Substitutions in a minibinder against a bacterial cupin domain-containing protein

The target is a bacterial cupin domain-containing protein, possibly a single domain of it.

Target sequence: AVAAPGAKSGVHTHPGTEAFLVLEGQLSQQTPHGVNVVEAGKTLAGGPAEHPMEVTNSGGEELHWLIMFVLDAKKPFASDATFE

Starting binder sequence: MELDIRPERVSPNTAALVARVRLPGDDRPREMVIFYADEPDARERFRRAARRMMEVALEAYRRIPSADEADGEAGGRAARRILEDHRDEILAAR

This is the structural model for those sequences.
Amino acid sequence: AVAAPGAKSGVHTHPGTEAFLVLEGQLSQQTPHGVNVVEAGKTLAGGPAEHPMEVTNSGGEELHWLIMFVLDAKKPFASDATFE
Amino acid sequence: MELDIRPERVSPNTAALVARVRLPGDDRPREMVIFYADEPDARERFRRAARRMMEVALEAYRRIPSADEADGEAGGRAARRILEDHRDEILAAR
């Protein structure tokens, strides 16, 4: 995936877990428990199924990353959510 | 485990590889999905890396002991560990 500086995914959930591998730039993930910042060459676990989160390009350069999901096939890929 | 990897366009600059899988001890069908950048000049390199990631992940997930672990924080840590253990291999496939 690719994102311009300041781009945000919107707060959402998935019916399963995910993990990221950042190729270039800086990824920030907001969760109800805090913010995780991930630099190029590093990975991040995306949290448990159905937890709200948002991904942001918090750096000044274009963000490139790979995302792996393992999801319940009978549920929607993503659902809109809020942190409260 | 069924292996039917197919590309899907997600947005103008993002595509996914999708495979249907069944985890050990879990009756529910799962999808393993990997998003990659879908830009004309780089798409094939990113797709090759995504395909390699899919292959190593499918092999590793044969060993996950329960579906409840796959949906929880332990599942996310397992997914991350797979990426870390195979990072150089995945990147070299580009």

All structures and binding effects described here are computed predictions, not measurements.

1. M53Q+A70G is expected to weaken binding greatly relative to the starting design, which remains the baseline (the best design so far). In binder helix 1, Met53 rests against target Leu66 and Met68, whereas the polar Gln53 only grazes Leu66. In helix 2, Gly70 loses the backbone hydrogen bond that Ala70 makes to target Thr17. Either loss could contribute.

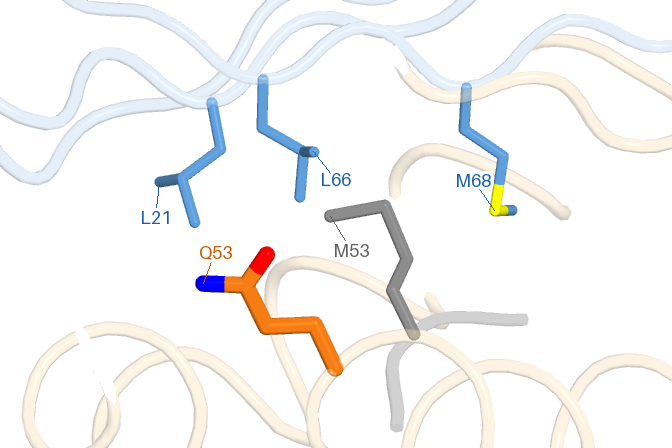
M53Q with target Leu21, Leu66 and Met68, showing the old side chain in gray, the new one in orange and target residues in blue. Here and below, any dashes link polar atoms that lie close in one sampled model; the text follows the consensus of the predictions, so the two can differ.

2. The E73H+L91F variant is predicted to associate less readily than the baseline. Both substitutions lie in binder helix 3. His73 keeps the contact with target Pro48, and the larger Phe91 fits against target Leu21, Leu23 and Gly41. However, binder Ala70 and Asp71 lose their backbone hydrogen bonds to target Thr17 and Ala49, which may outweigh the added packing.

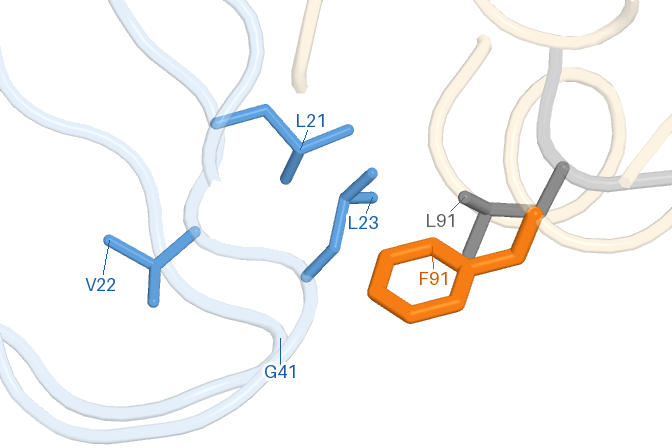
L91F with target Leu21, Val22, Leu23 and Gly41.

3. In the modelled complex, P29Y+G72V binds far less favorably than the baseline. Binder loop residue Pro29 lies against target Ala73 and Lys74 and shares a backbone hydrogen bond with Ala73; Tyr29 retains only a marginal contact. In another binder loop, Val72 reaches target Gly16, but nearby Ala70 loses its bond to target Thr17. Proline and glycine may support loop shapes that their replacements disfavor.

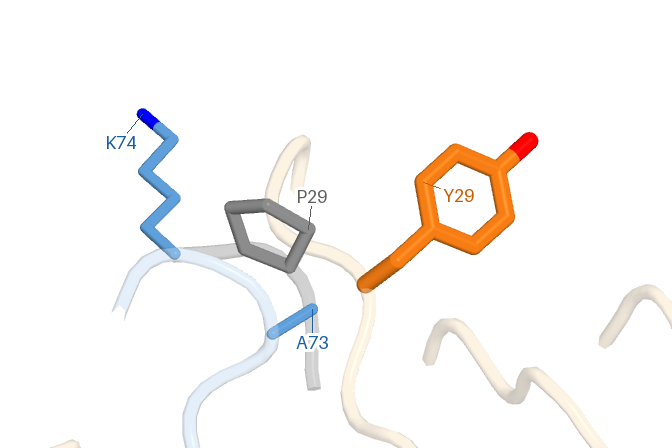
P29Y with target Ala73 and Lys74.

4. In this model, G75T+R77D appears to leave the binder worse at binding the target. In binder helix 3, Thr75 presses against target Thr17, while Asp77, like the arginine before it, hardly reaches target Ala45. Binder Ala70 again loses its hydrogen bond to target Thr17, possibly because the added side chain crowds that site.

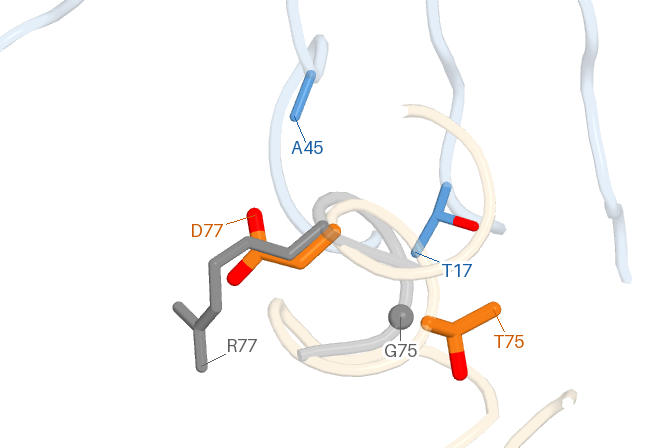
G75T+R77D with target Thr17 and Ala45.

5. The predicted effect of F35E+A79L is affinity-enhancing, and this variant becomes the baseline. In binder helix 3, Ala79 scarcely reaches the target, but Leu79 contacts target Glu18, Met68, Phe69 and Val70. In binder strand 3, Glu35 preserves the backbone pairing with target Ile67 and the contacts with Ile67, Phe69 and Phe77. Leucine filling a largely hydrophobic space is a plausible explanation, although its effect is not isolated.

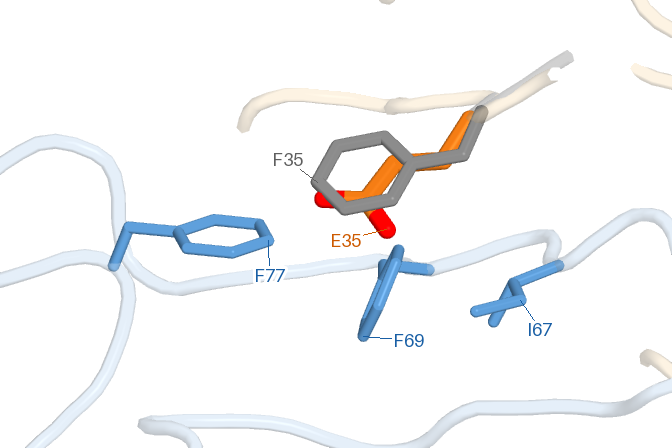
F35E with target Ile67, Phe69 and Phe77.

6. E35F+Y36D is expected to weaken binding. Restoring phenylalanine in binder strand 3 leaves the contacts of position 35 unchanged. Next to it, Asp36 loses tyrosine's slight contact with target Leu66, and binder Ala37 separates from target Ala1 and Val2. Aspartate is a poor strand former and may loosen this end of the strand, but the reversion could also matter.

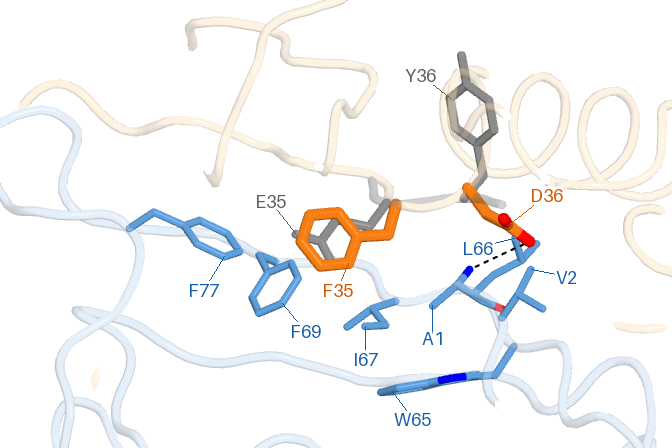
E35F+Y36D with target Ala1, Val2, Trp65, Leu66, Ile67, Phe69 and Phe77.

7. The I34K+G72E variant is predicted to associate far less readily than the baseline. It cannot be placed reliably on the target, so its contacts are unknown. In the baseline, Ile34 of binder strand 3 faces target Met68, and the binder's loop residue Gly72 skims target Thr17 and Pro48. A charge beside the methionine, or a long side chain in that loop, may be hard to accommodate.

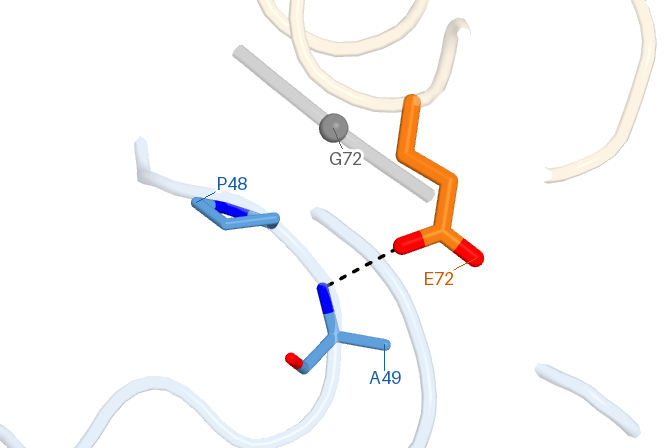
G72E with target Pro48 and Ala49.

8. In the modelled complex, R30W+M53Y binds less favorably than the baseline. Trp30 in binder strand 3 keeps arginine's contacts with target Val70 and Leu71 and adds Asp72. Binder Tyr53, however, gives up methionine's packing against target Leu66 and only brushes Met68. A rigid ring may fit there less well than a flexible chain.

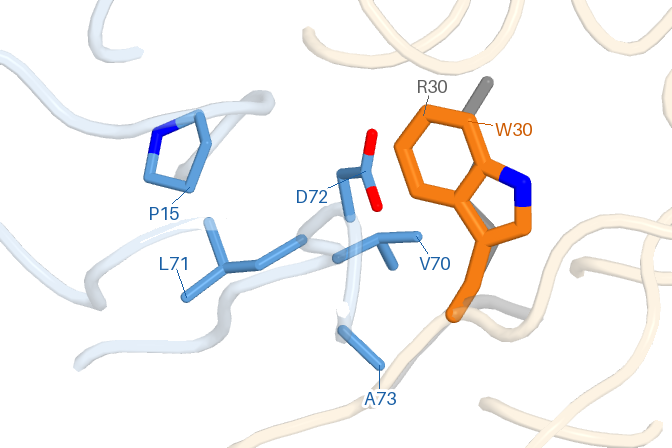
R30W with target Pro15, Val70, Leu71, Asp72 and Ala73.

9. In this model, M32I+A37I appears to make the binder better at binding, and both substitutions join the baseline. In binder strand 3, Ile37 contacts target His64 in place of Ala1 and Val2, while Ile32 touches target Val70 more lightly than methionine does. These contacts do not clearly explain the gain. Isoleucine favors strand conformations, so it may steady the segment that pairs with the target.

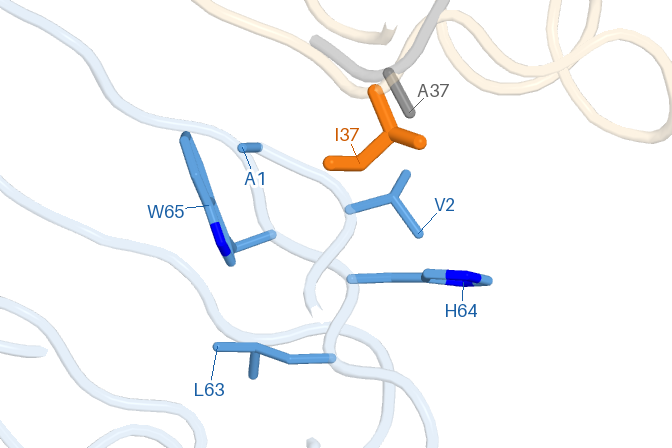
A37I with target Ala1, Val2, Leu63, His64 and Trp65.

10. E31G+E35V is expected to weaken binding. In binder strand 3, Gly31 keeps the backbone bond to target Leu71 but loses the contact with Ala73. Binder Val35 lies against target Ile67 and Phe69 without glutamate's backbone bond to Ile67. The salt bridge from binder Arg28 to target Asp72 also disappears. Despite new contacts from binder Ser11, the pattern suggests a less secure strand pairing.

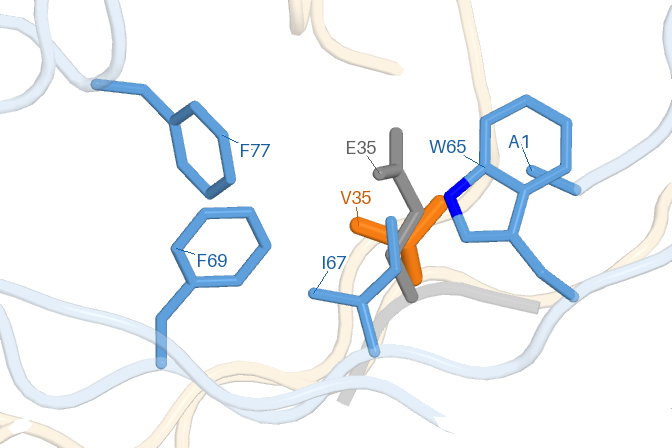
E35V with target Ala1, Trp65, Ile67, Phe69 and Phe77.

11. The M53I+I90H variant is predicted to associate less readily than the baseline. Binder Met53 spans target Leu21, Leu66 and Met68, whereas the shorter, branched Ile53 reaches only Met68. His90 in binder helix 3 takes up contact with both target leucines, but its polar ring may be a poorer partner for them.

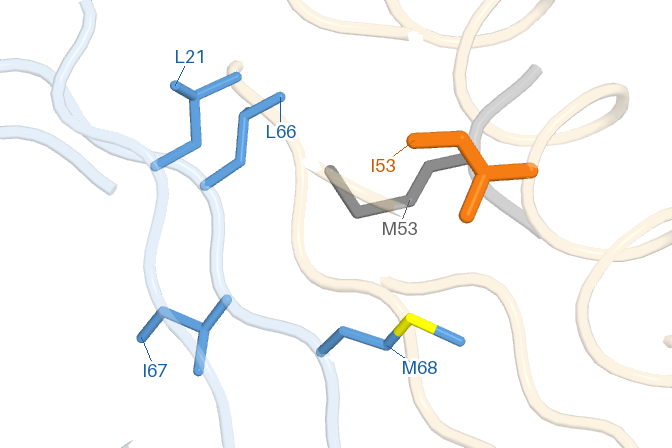
M53I with target Leu21, Leu66, Ile67 and Met68.

12. In the modelled complex, R30E+I37M binds about as favorably as the baseline, which is retained. In binder strand 3, Glu30 still contacts target Leu71 despite the charge reversal, and Met37 adds target Ala3 and Trp65 to the His64 contact. Binder helix 2 loses its backbone bonds to target Thr17 and Ala49, so gains and losses may cancel.

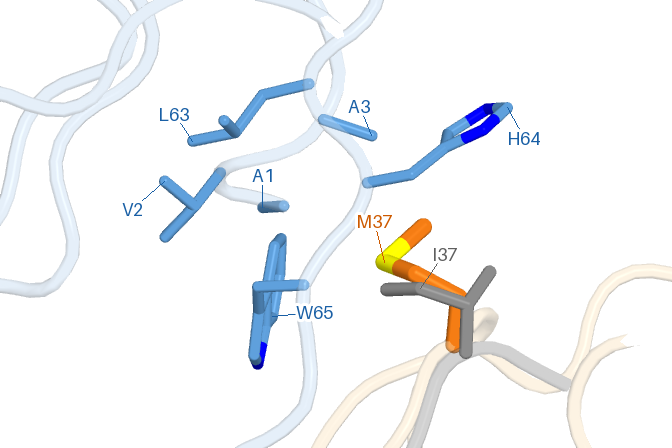
I37M with target Ala1, Val2, Ala3, Leu63, His64 and Trp65.

13. In this model, A49S+E55A appears to improve binding, and the variant becomes the baseline. Both positions lie in binder helix 1. Ala49 only grazes target Leu66, and Ser49, Glu55 and Ala55 make no lasting target contact. Elsewhere, binder Ile32, Ile34 and Glu35 gain contacts with target Val70, Leu66 and Phe69, respectively, while binder Met53 leaves Leu66. The benefit is probably indirect, and the contacts do not reveal its cause.

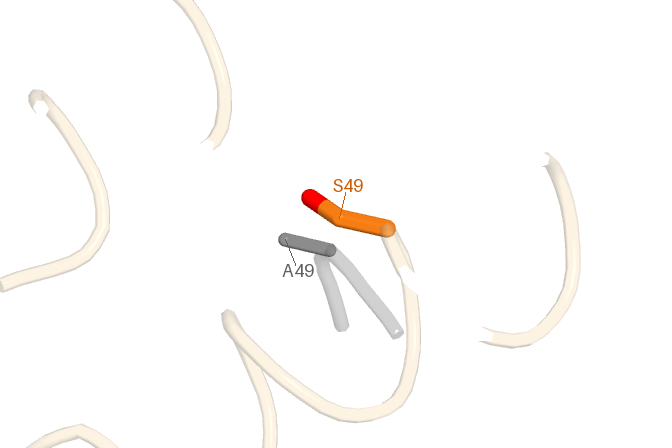
A49S, with the previous binder overlaid on the new pose and no target residue near enough to draw.

14. The predicted effect of I32E+I37Y is strongly affinity-reducing. In binder strand 3, Ile32 sits against target Val70, whereas Glu32 only skims Met68, Phe69 and Val70, a nonpolar stretch that probably suits a carboxylate poorly. Binder Tyr37 gains a hydrogen bond to the backbone of target Val2 but loses the His64 contact, so it may share the cost.

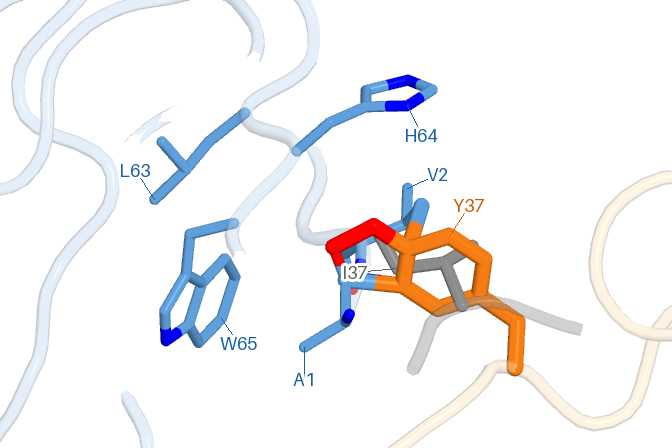
I37Y with target Ala1, Val2, Leu63, His64 and Trp65, the previous binder overlaid on the new pose.

15. R20L+A57V is expected to weaken binding greatly. Before and after substitution, position 20 in binder strand 2 has only slight contact with target Ala73, as does position 57 in helix 1 with target Met68. Binder Ile32 loses its packing against target Val70, but this hardly explains so large an effect. The binder's own fold may be disturbed.

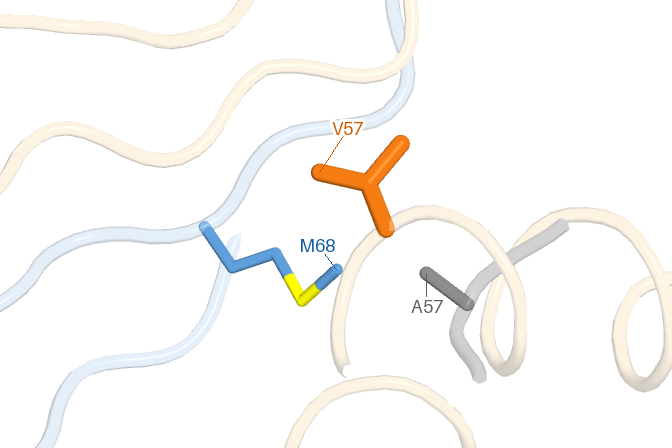
A57V with target Met68, the previous binder overlaid on the new pose.

16. The M53R+R87I variant is predicted to associate far less readily than the baseline. Binder Arg53 contacts target Met68 more closely than Met53 now does, but brings a charge to a hydrophobic patch. In binder helix 3, Ile87 keeps the contact with target Leu21 and loses arginine's hydrogen bond to the backbone of target Gly41. Both changes are plausible costs.

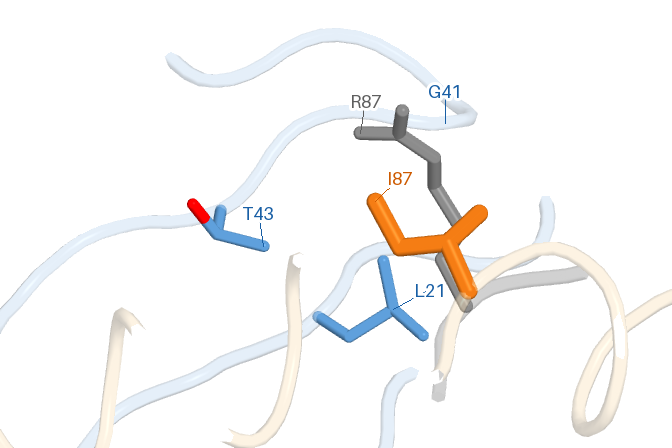
R87I with target Leu21, Gly41 and Thr43.

17. In the modelled complex, E35F+R80Q binds less favorably than the baseline. Binder Phe35 keeps the strand pairing and adds a contact with target Phe77. In binder helix 3, Arg80 hydrogen-bonds to both the side chain and the backbone of target Thr43 and lies along Thr43, Leu44 and Ala45. The shorter Gln80 loses the backbone bond and the packing against Thr43, which may outweigh the aromatic contact.

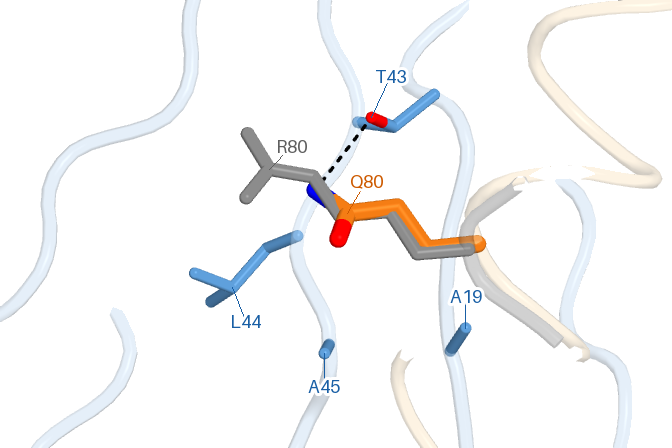
R80Q with target Ala19, Thr43, Leu44 and Ala45.

18. In this model, V33M+R80F appears to leave the binder much worse at binding. Binder Phe80 still covers target Thr43, Leu44 and Ala45, but its ring cannot replace arginine's hydrogen bonds. In binder strand 3, Met33 stays paired with target Phe69 and reaches Phe77, while its neighbors Ile32 and Ile34 lose target Val70 and Leu66. Together with variant 17, this suggests that position 80 needs polar bonding as well as bulk.

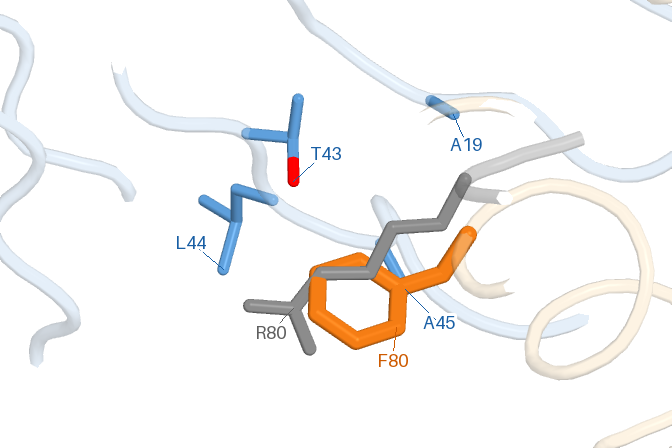
R80F with target Ala19, Thr43, Leu44 and Ala45.

The best design overall is variant 13, which carries M32I+F35E+A37I+A49S+E55A+A79L. It is predicted to bind far better than the starting design, and its interface is modelled with confidence.

Final binder sequence: MELDIRPERVSPNTAALVARVRLPGDDRPREIVIEYIDEPDARERFRRSARRMMAVALEAYRRIPSADEADGEAGGRALRRILEDHRDEILAAR

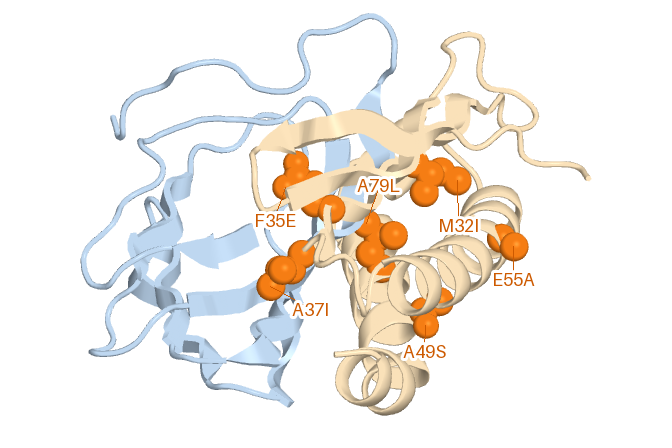
The final complex, with the target in pale blue, the binder in pale orange and side chains that differ from the start as orange spheres.

Because every variant changes two residues, preferences at single positions are inferences. The predictions favor a binder strand whose positions 31, 33 and 35 pair through the backbone with target Leu71, Phe69 and Ile67. Just before it, binder Pro29 bonds to target Ala73, and binder Arg28 forms a salt bridge with target Asp72. Branched hydrophobic side chains suit binder positions 32, 33, 34 and 37, although methionine appears tolerated at 37. Glutamate serves at 35, where an aromatic ring seems unnecessary.

On binder helix 3, the predictions favor leucines at 79 and 83 to cover the hydrophobic surface around target Met68. Long polar side chains border that surface: binder Arg80 and Glu84 bond to target Thr43, and binder Arg87 to the backbone of target Gly41.

The predictions disfavor charges at binder positions 32 and 34, aspartate at 36, larger residues in place of Gly72 or Gly75, and replacement of Pro29, Arg80 or Arg87. Methionine is the safest choice at binder position 53, since every variant replacing it has weaker predicted binding. Added contacts often fail to help when existing hydrogen bonds are lost, and even positions with little target contact, such as binder Arg20 and Ala57, warrant caution.